Scientist: A tyrosine stands out as the only aromatic residue in this site, among aliphatic side chains, acids and lysines. The target is a lipoyl-binding domain-containing protein from Pseudomonadota, and the binder is an antibody Fv.

Target sequence: MATEIIIPSDLWEGDEESVITAWLADDGAQVKEGALIAEIMTAKVQHEISAPASGTLSIAKEQDAIVAKGYVIGTIE

Starting Fv: VH: QVQLVQSGAEVKKPGASVKVSCKAFGYTFTSYFIHWVRQAPGQGLEWVGWIMISVGLTNYAQKFQGRVTMTRDTSISTAYMELSRLRSDDTAVYYCARPAGDDVALGIWGQGTMVTVSS VL: DIQMTQSPSSVSASVGDRVTIACRASESVYGELNWYQQRPGKAPQLLIYAADKLQSGVPSRFSGSGSGTDFTLTINSLQPEDFATYYCQQTFSLPWTFGGGTKLEIK

Backbone model:
Amino acid sequence: MATEIIIPSDLWEGDEESVITAWLADDGAQVKEGALIAEIMTAKVQHEISAPASGTLSIAKEQDAIVAKGYVIGTIE
Amino acid sequence: QVQLVQSGAEVKKPGASVKVSCKAFGYTFTSYFIHWVRQAPGQGLEWVGWIMISVGLTNYAQKFQGRVTMTRDTSISTAYMELSRLRSDDTAVYYCARPAGDDVALGIWGQGTMVTVSS
Amino acid sequence: DIQMTQSPSSVSASVGDRVTIACRASESVYGELNWYQQRPGKAPQLLIYAADKLQSGVPSRFSGSGSGTDFTLTINSLQPEDFATYYCQQTFSLPWTFGGGTKLEIK
Repeated sequence: MATEIIIPSDLWEGDEESVITAWLADDGAQVKEGALIAEIMTAKVQHEISAPASGTLSIAKEQDAIVAKGYVIGTIE
Repeated sequence: QVQLVQSGAEVKKPGASVKVSCKAFGYTFTSYFIHWVRQAPGQGLEWVGWIMISVGLTNYAQKFQGRVTMTRDTSISTAYMELSRLRSDDTAVYYCARPAGDDVALGIWGQGTMVTVSS
Repeated sequence: DIQMTQSPSSVSASVGDRVTIACRASESVYGELNWYQQRPGKAPQLLIYAADKLQSGVPSRFSGSGSGTDFTLTINSLQPEDFATYYCQQTFSLPWTFGGGTKLEIK
């Protein structure tokens, strides 16, 4: 059962786009719930994304992808 | 009213460079990315790249890497795209665009700039 | 790169007809699929974003559906102003890519 990695809808105010600046774990890696796995950047701030569950990371949105709130950027199974 | 206004048409010879401007009105210029999209006559749309206006970070489609440079001047709310070593197959209308709302979809477009490359 | 294939490349239709246009992605783009309308000599205009969400100001006769790899734009009760070229576009991964377009012509 795969858990979606979703950019939280309340992570920043407004309707700015953001970019994935880094993945902190490799595609296919084992990650633990709460581990930092990605960094994203809006015009104003860099934000960190934590793993919502433990398991195997599957990266869907590559570094430099343009994303918005509520987007799925990967999965953990 | 949110608007992007581009510079006028250009005619260039192969090997030259062209720099297209895109002036923003009616919004906080530094809050949004500007995307560049081109369209050859009678053809479809091709994404060229983006610039994150606030910090100047860019990303270019691989086929343009090494020939395209995107910049901005925040003091006059203007984004630029420069394409060098022009070839005849660079003949196209070049658009700047940005998202219209809380999605990344391109809802606001400039009027387009025709660049013609001919010997 | 994710390739976007549109079909048909052109369609002839009459005012009042229902028209569907298909777009297929070479790999899943989940719901990150947009539709644009382009009239001759004009910039593209966003119609549908996130596969099925109608952009503000777009008539309700336009609708989008699909997810993953297969998407459809539907125009119900075609109007004279709908004769244009339609493009799908994925925003899931860079480079962003567009379909080859579907030209809708009056019969």

Numbering runs sequentially along each chain, without an antibody numbering scheme. How do the two proteins meet?

Colleague: Every structure and outcome here comes from computational prediction, with no assay behind it. VH faces the target's acidic loop of D15, E16 and E17 and covers its strand residues V19, M41 and I66. VL reaches target K61, and both chains touch that tyrosine, Y71. I mark binder residues with VH or VL.

Scientist: What does the replacement VH S31D, in CDR-H1, do?

Colleague: It is predicted to improve binding. Serine only grazes target E16, and aspartate adds equally faint contacts with A43 and K44, which hardly explain the gain. This mutant becomes the template, meaning the best design so far, on which the next mutant is built and judged.

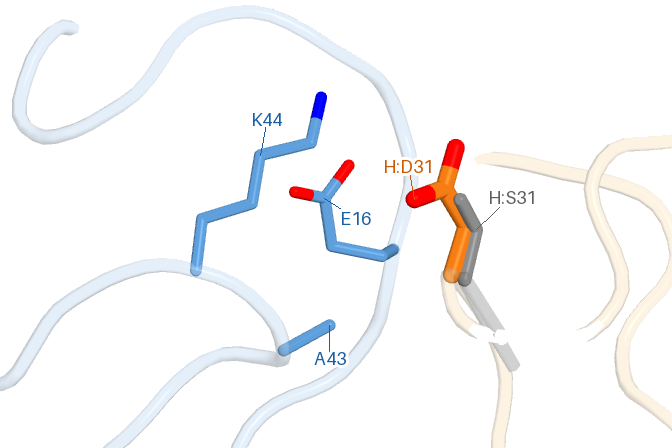
VH S31D near target E16, A43 and K44, with the old side chain gray, the new one orange and the target's residues blue. Throughout, dashed lines are the polar contacts of just the one model drawn; some don't hold up in repeat predictions, and the text doesn't count them.

Scientist: And VH W50L, V55I and L57K together, in CDR-H2?

Colleague: This mutant outperforms the template in silico. VH K57 forms a salt bridge with target D64, where leucine merely brushed V19, and VH I55 sits more firmly on target M41 than valine did. VH L50 keeps the tryptophan's contact with target I66, while VH M52 takes over V19 and leaves T42. The charge pair and the added packing may both help, though their shares cannot be separated. All three replacements enter the template.

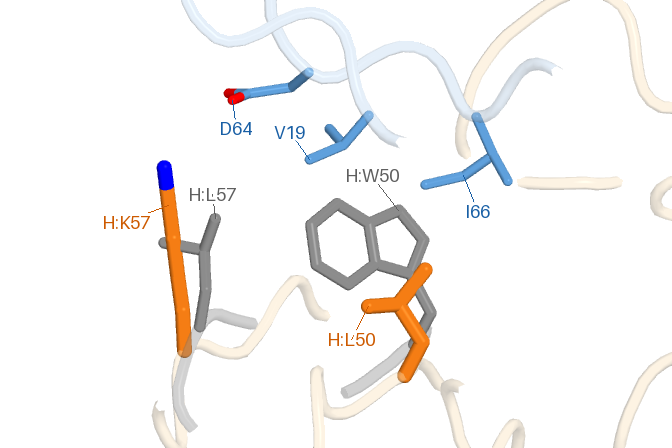
VH W50L and L57K with target V19, D64 and I66.

Scientist: How about VH I55W and N59K in CDR-H2, with VH G101K in CDR-H3?

Colleague: Together they are predicted to be deleterious. The tryptophan spreads from target M41 to V45 and hydrogen-bonds to the backbone there, VH K59 pairs with target D64, and VH K101 leans on D15. However, VH F33 loses its backbone hydrogen bond to target E17 and its packing on I66. Gains at the rim may come at the centre's expense, and the template stands.

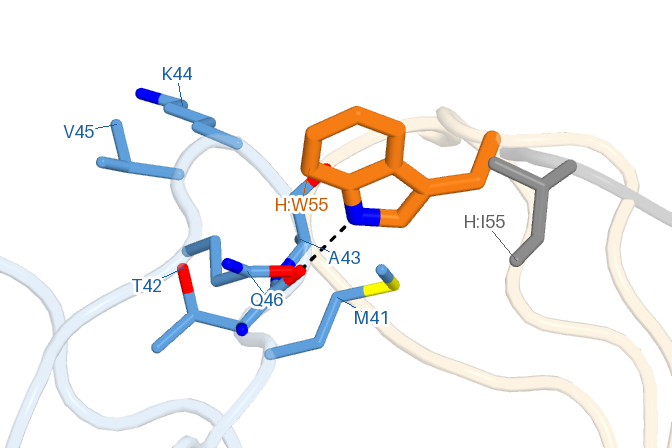
VH I55W beside the target stretch from M41 to Q46.

Scientist: What happens with VH N59R and V104I, plus VL E32W in CDR-L1?

Colleague: They are predicted to impair binding severely. In the template, VH N59 skims target D64, VH V104 in CDR-H3 rests on I66, V67 and Y71, and VL E32 forms a salt bridge with K61. The mutant cannot be placed reliably on the target. Losing the salt bridge is a plausible cause, but this combination cannot single it out.

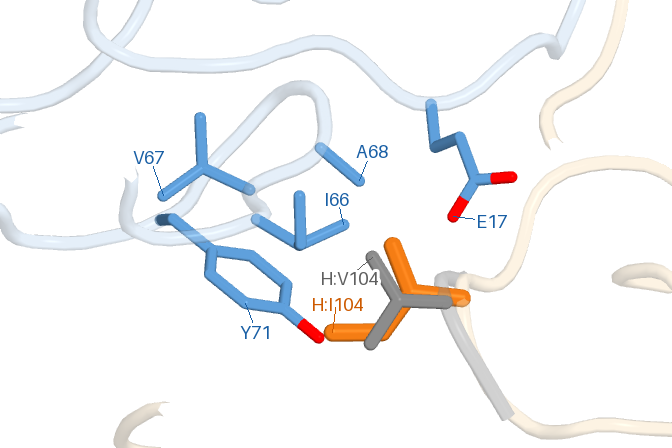
VH V104I, overlaid on the template's pose, with target E17, I66, V67, A68 and Y71.

Scientist: Take VH Y32N, S54E and P99Y, one in each VH loop.

Colleague: That mutant underperforms in silico. VH Y32 hydrogen-bonds to target D15 and lies against E16, and the shorter asparagine keeps neither contact. VH E54 gives up serine's hydrogen bond to the target A43 backbone and touches K44 instead, while VH Y99 meets E17 as proline does. The lost hydrogen bonds may account for the decline.

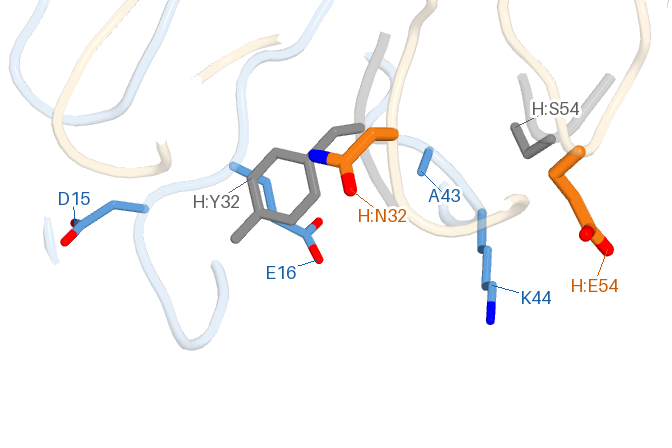
VH S54E and Y32N with target D15, E16, A43 and K44.

Scientist: What about VL W96L alone, in CDR-L3?

Colleague: It is predicted to be deleterious. Tryptophan covers target I66, whereas leucine scarcely reaches it, and the backbone hydrogen bond from VH F33 to target E17 also disappears. A hydrophobic side chain apparently needs enough bulk to span this gap.

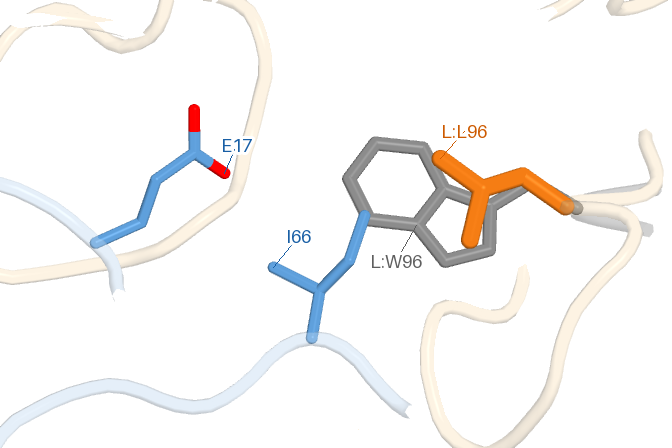
VL W96L with target E17 and I66.

Scientist: And VL G31N, in CDR-L1?

Colleague: That is predicted to be neutral. Neither residue makes a lasting contact with the target, which probably explains the tolerance. The template keeps glycine.

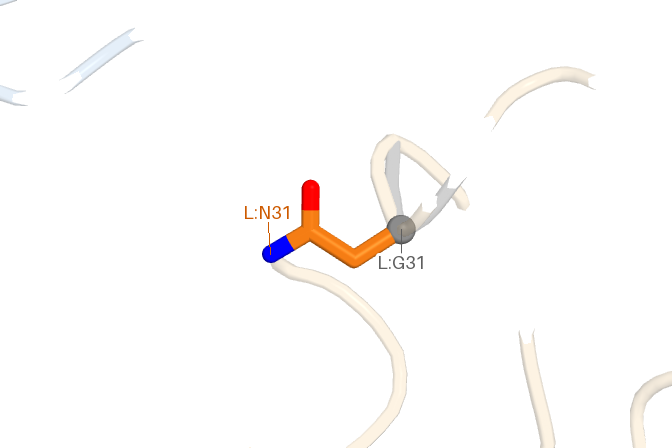
VL G31N, with no target residue near enough to be drawn.

Scientist: Next door, what does VL E32K do?

Colleague: It is predicted to be strongly deleterious. Glutamate lies against target K61 and Y71 and pairs with the lysine's charge. Reversing that charge would put two positive groups together, although repulsion remains an inference because the mutant has no dependable modelled pose.

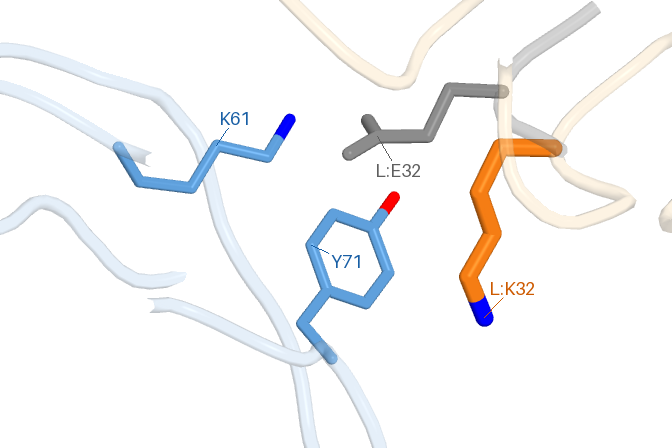
VL E32K with target K61 and Y71.

Scientist: And VL E32W by itself?

Colleague: It underperforms by a wide margin in silico, again with an uncertain placement. A large ring seems no substitute for the salt bridge to target K61. This replacement alone could account for the earlier result with VH N59R and V104I, so the effects of those two remain open.

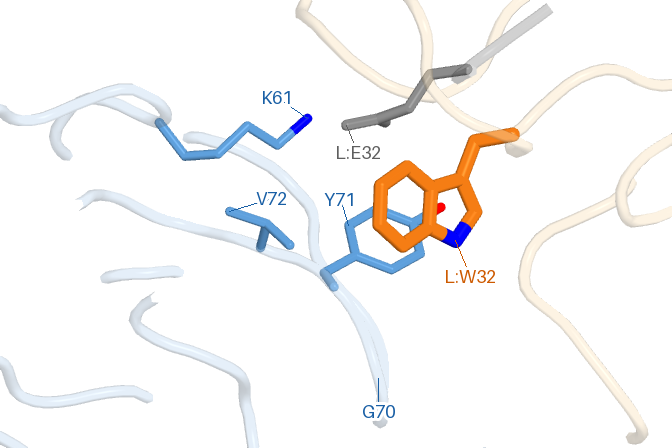
VL E32W with target K61, G70, Y71 and V72.

Scientist: Back in CDR-H1, how do VH Y32V and F33Y fare?

Colleague: The pair is predicted to impair binding. Valine loses tyrosine's contacts with target D15 and E16 and only grazes E17. VH Y33 still lies against target E17, S18 and I66, but without the backbone hydrogen bond to E17. Either loss could loosen the modelled hold on the acidic loop.

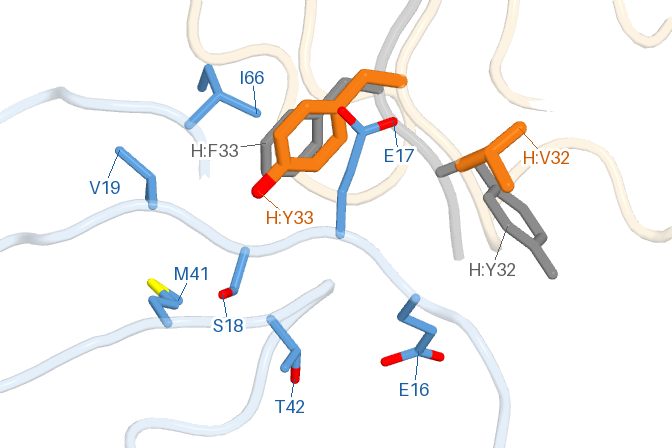
VH F33Y and Y32V with target residues including E16, E17, S18 and I66.

Scientist: What of VH L50R, in CDR-H2?

Colleague: It is predicted to impair binding greatly. Leucine sits on target I66, and with arginine no trustworthy pose emerges. Since tryptophan and leucine both fit here, the likely problem is burying a charge against a hydrophobic surface.

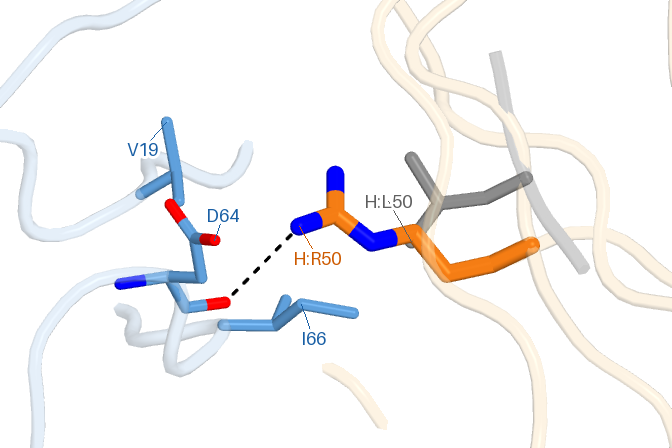
VH L50R with target V19, D64 and I66.

Scientist: And VH F33I, in CDR-H1?

Colleague: It performs about level with the template in silico and is not carried forward. Isoleucine drops the contact with target S18 but preserves the packing on E17 and I66 and the backbone hydrogen bond to E17. The aromatic ring therefore looks dispensable.

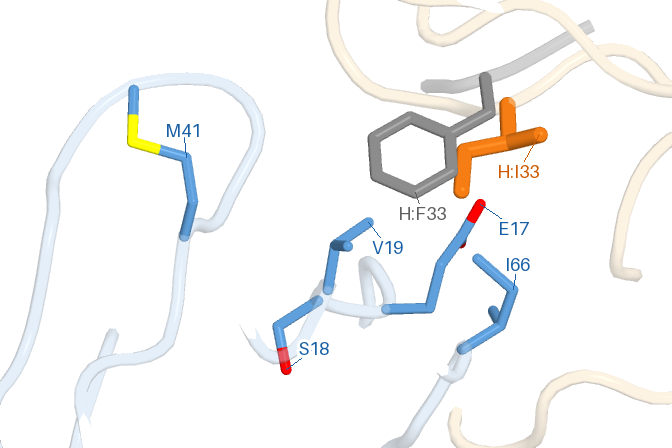
VH F33I with target E17, S18, V19, M41 and I66.

Scientist: What does VL E32G do?

Colleague: It is predicted to be highly deleterious, and the complex has no settled arrangement. Glycine brings neither bulk nor positive charge, so the simplest reading of all the replacements here is that the glutamate's own contacts with target K61 and Y71 matter.

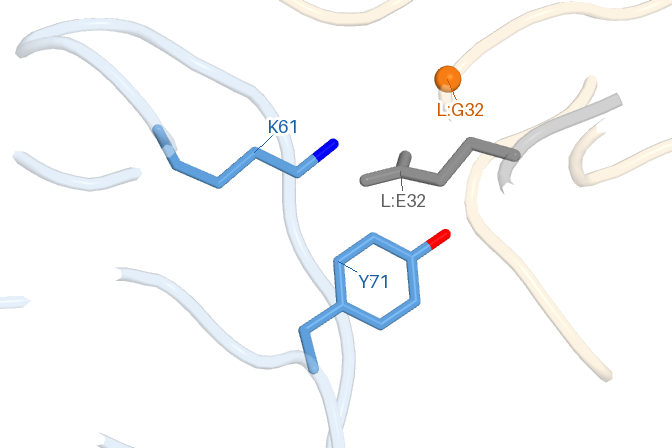
VL E32G with target K61 and Y71.

Scientist: How about VH D103E, in CDR-H3?

Colleague: That mutant underperforms sharply in silico. Aspartate hydrogen-bonds to target Y71 and rests against it, while glutamate holds no steady contact. VH D102 now engages target D15, and VH Y32 comes off E16. The charge is unchanged, so the extra methylene probably spoils a precise geometry.

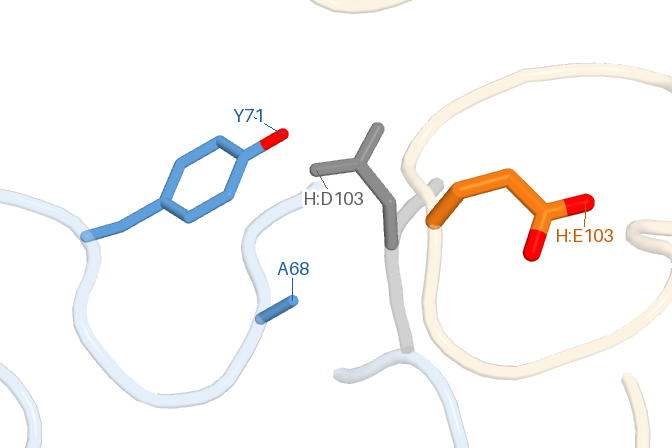
VH D103E with target A68 and Y71.

Scientist: And VH P99A in CDR-H3, with VL K53N in CDR-L2?

Colleague: The combination is predicted to be neutral, so the template stays. Alanine retains little of proline's contact with target E17, and VL position 53 has no stable contact either way. The proline's packing seems to contribute little.

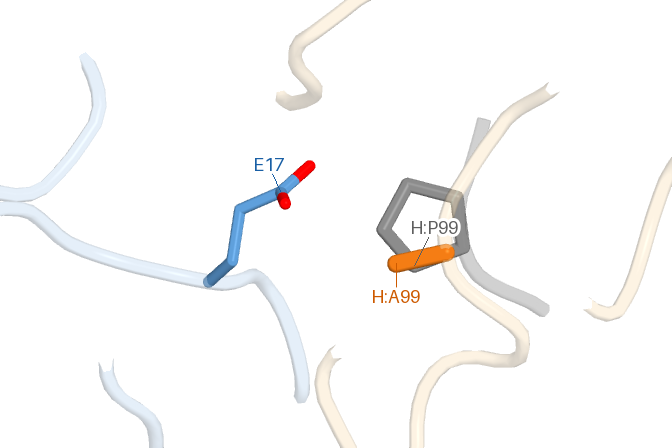
VH P99A with target E17.

Scientist: What about VH Y32H with VL E32Q and W96S?

Colleague: They are predicted to be severely deleterious. The original side chains supply the hydrogen bond to target D15, the salt bridge to K61 and cover for I66, respectively. Glutamine keeps glutamate's shape without its charge, so the result fits a need for that acid, but with three replacements and no reliable pose the cause is unresolved.

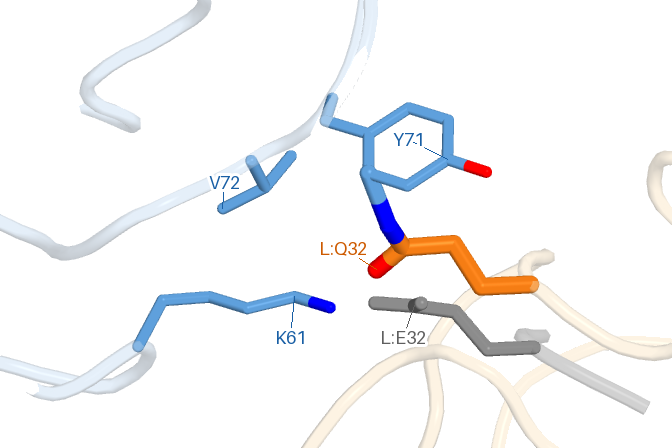
VL E32Q with target K61, Y71 and V72.

Scientist: How do VH P99K and V104I fare, both in CDR-H3?

Colleague: They are predicted to be beneficial. Lysine keeps proline's contact with target E17 and adds a salt bridge to D15 and a hydrogen bond to its backbone. Isoleucine covers target I66, V67 and Y71 just as valine does. A positive charge facing the acidic loop is an appealing explanation, though neither replacement appears alone. Both join the template.

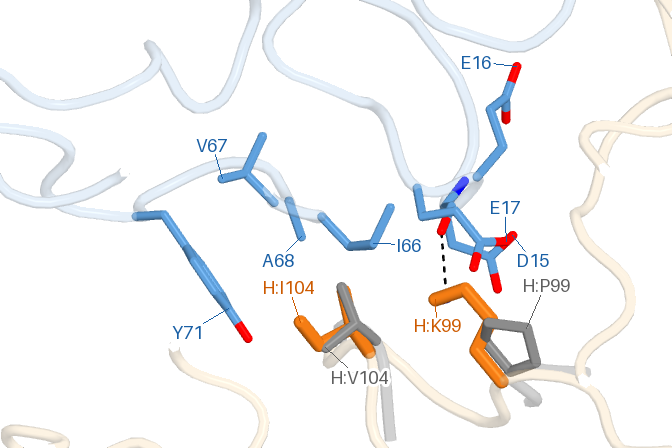
VH V104I and P99K with target residues including D15, E17, I66, V67 and Y71.

Scientist: And VH D31Y, in CDR-H1?

Colleague: It is predicted to leave binding about unchanged. Aspartate sits close to the like charge of target E16, whereas tyrosine packs against that residue, but VH I55 loses its contact with target M41. These effects may cancel, and aspartate stays.

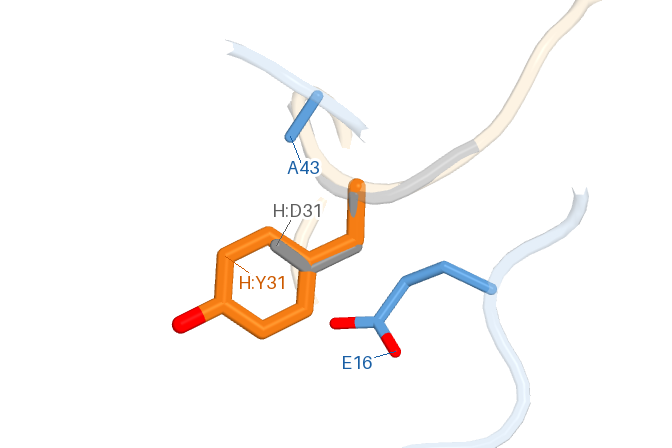
VH D31Y with target E16 and A43.

Scientist: Which design comes out best overall?

Colleague: The current template, which far outperforms the starting Fv in silico and has a confidently predicted interface. It carries VH S31D, W50L, V55I, L57K, P99K and V104I, with VL unchanged.

Its sequence: VH: QVQLVQSGAEVKKPGASVKVSCKAFGYTFTDYFIHWVRQAPGQGLEWVGLIMISIGKTNYAQKFQGRVTMTRDTSISTAYMELSRLRSDDTAVYYCARKAGDDIALGIWGQGTMVTVSS VL: DIQMTQSPSSVSASVGDRVTIACRASESVYGELNWYQQRPGKAPQLLIYAADKLQSGVPSRFSGSGSGTDFTLTINSLQPEDFATYYCQQTFSLPWTFGGGTKLEIK

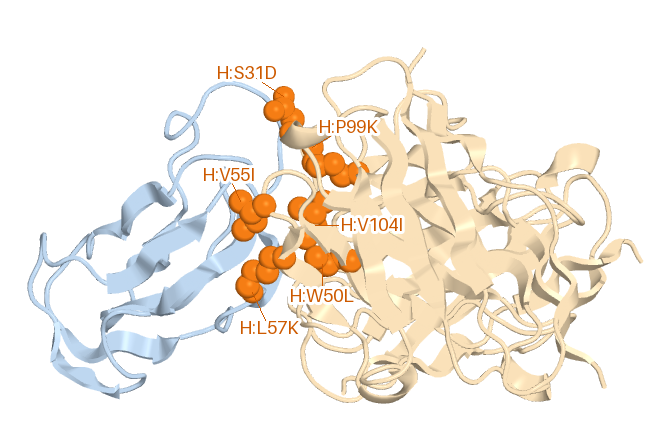
The whole final complex, with the target pale blue, the binder pale orange and the side chains that differ from the start as orange spheres.

Scientist: So what does this target want from a binder?

Colleague: The predictions favor a hydrophobic centre ringed by well-matched polar groups. Target I66 is covered by phenylalanine or isoleucine at VH 33, leucine at VH 50, a branched aliphatic residue at VH 104 and the large ring of VL W96. Around it, the clearest preferences are glutamate at VL 32 for target K61 and aspartate at VH 103 for Y71. Lysines at VH 57 and 99 facing target D64 and D15, tyrosine at VH 32 for D15 and isoleucine at VH 55 for M41 are also favored, though only combined replacements support them.

The predictions argue against removing the acid at VL 32, lengthening the one at VH 103, putting arginine at VH 50 or shrinking VL W96. Extra contacts at the rim also look a poor trade when VH F33 loses its hold on target E17 and I66.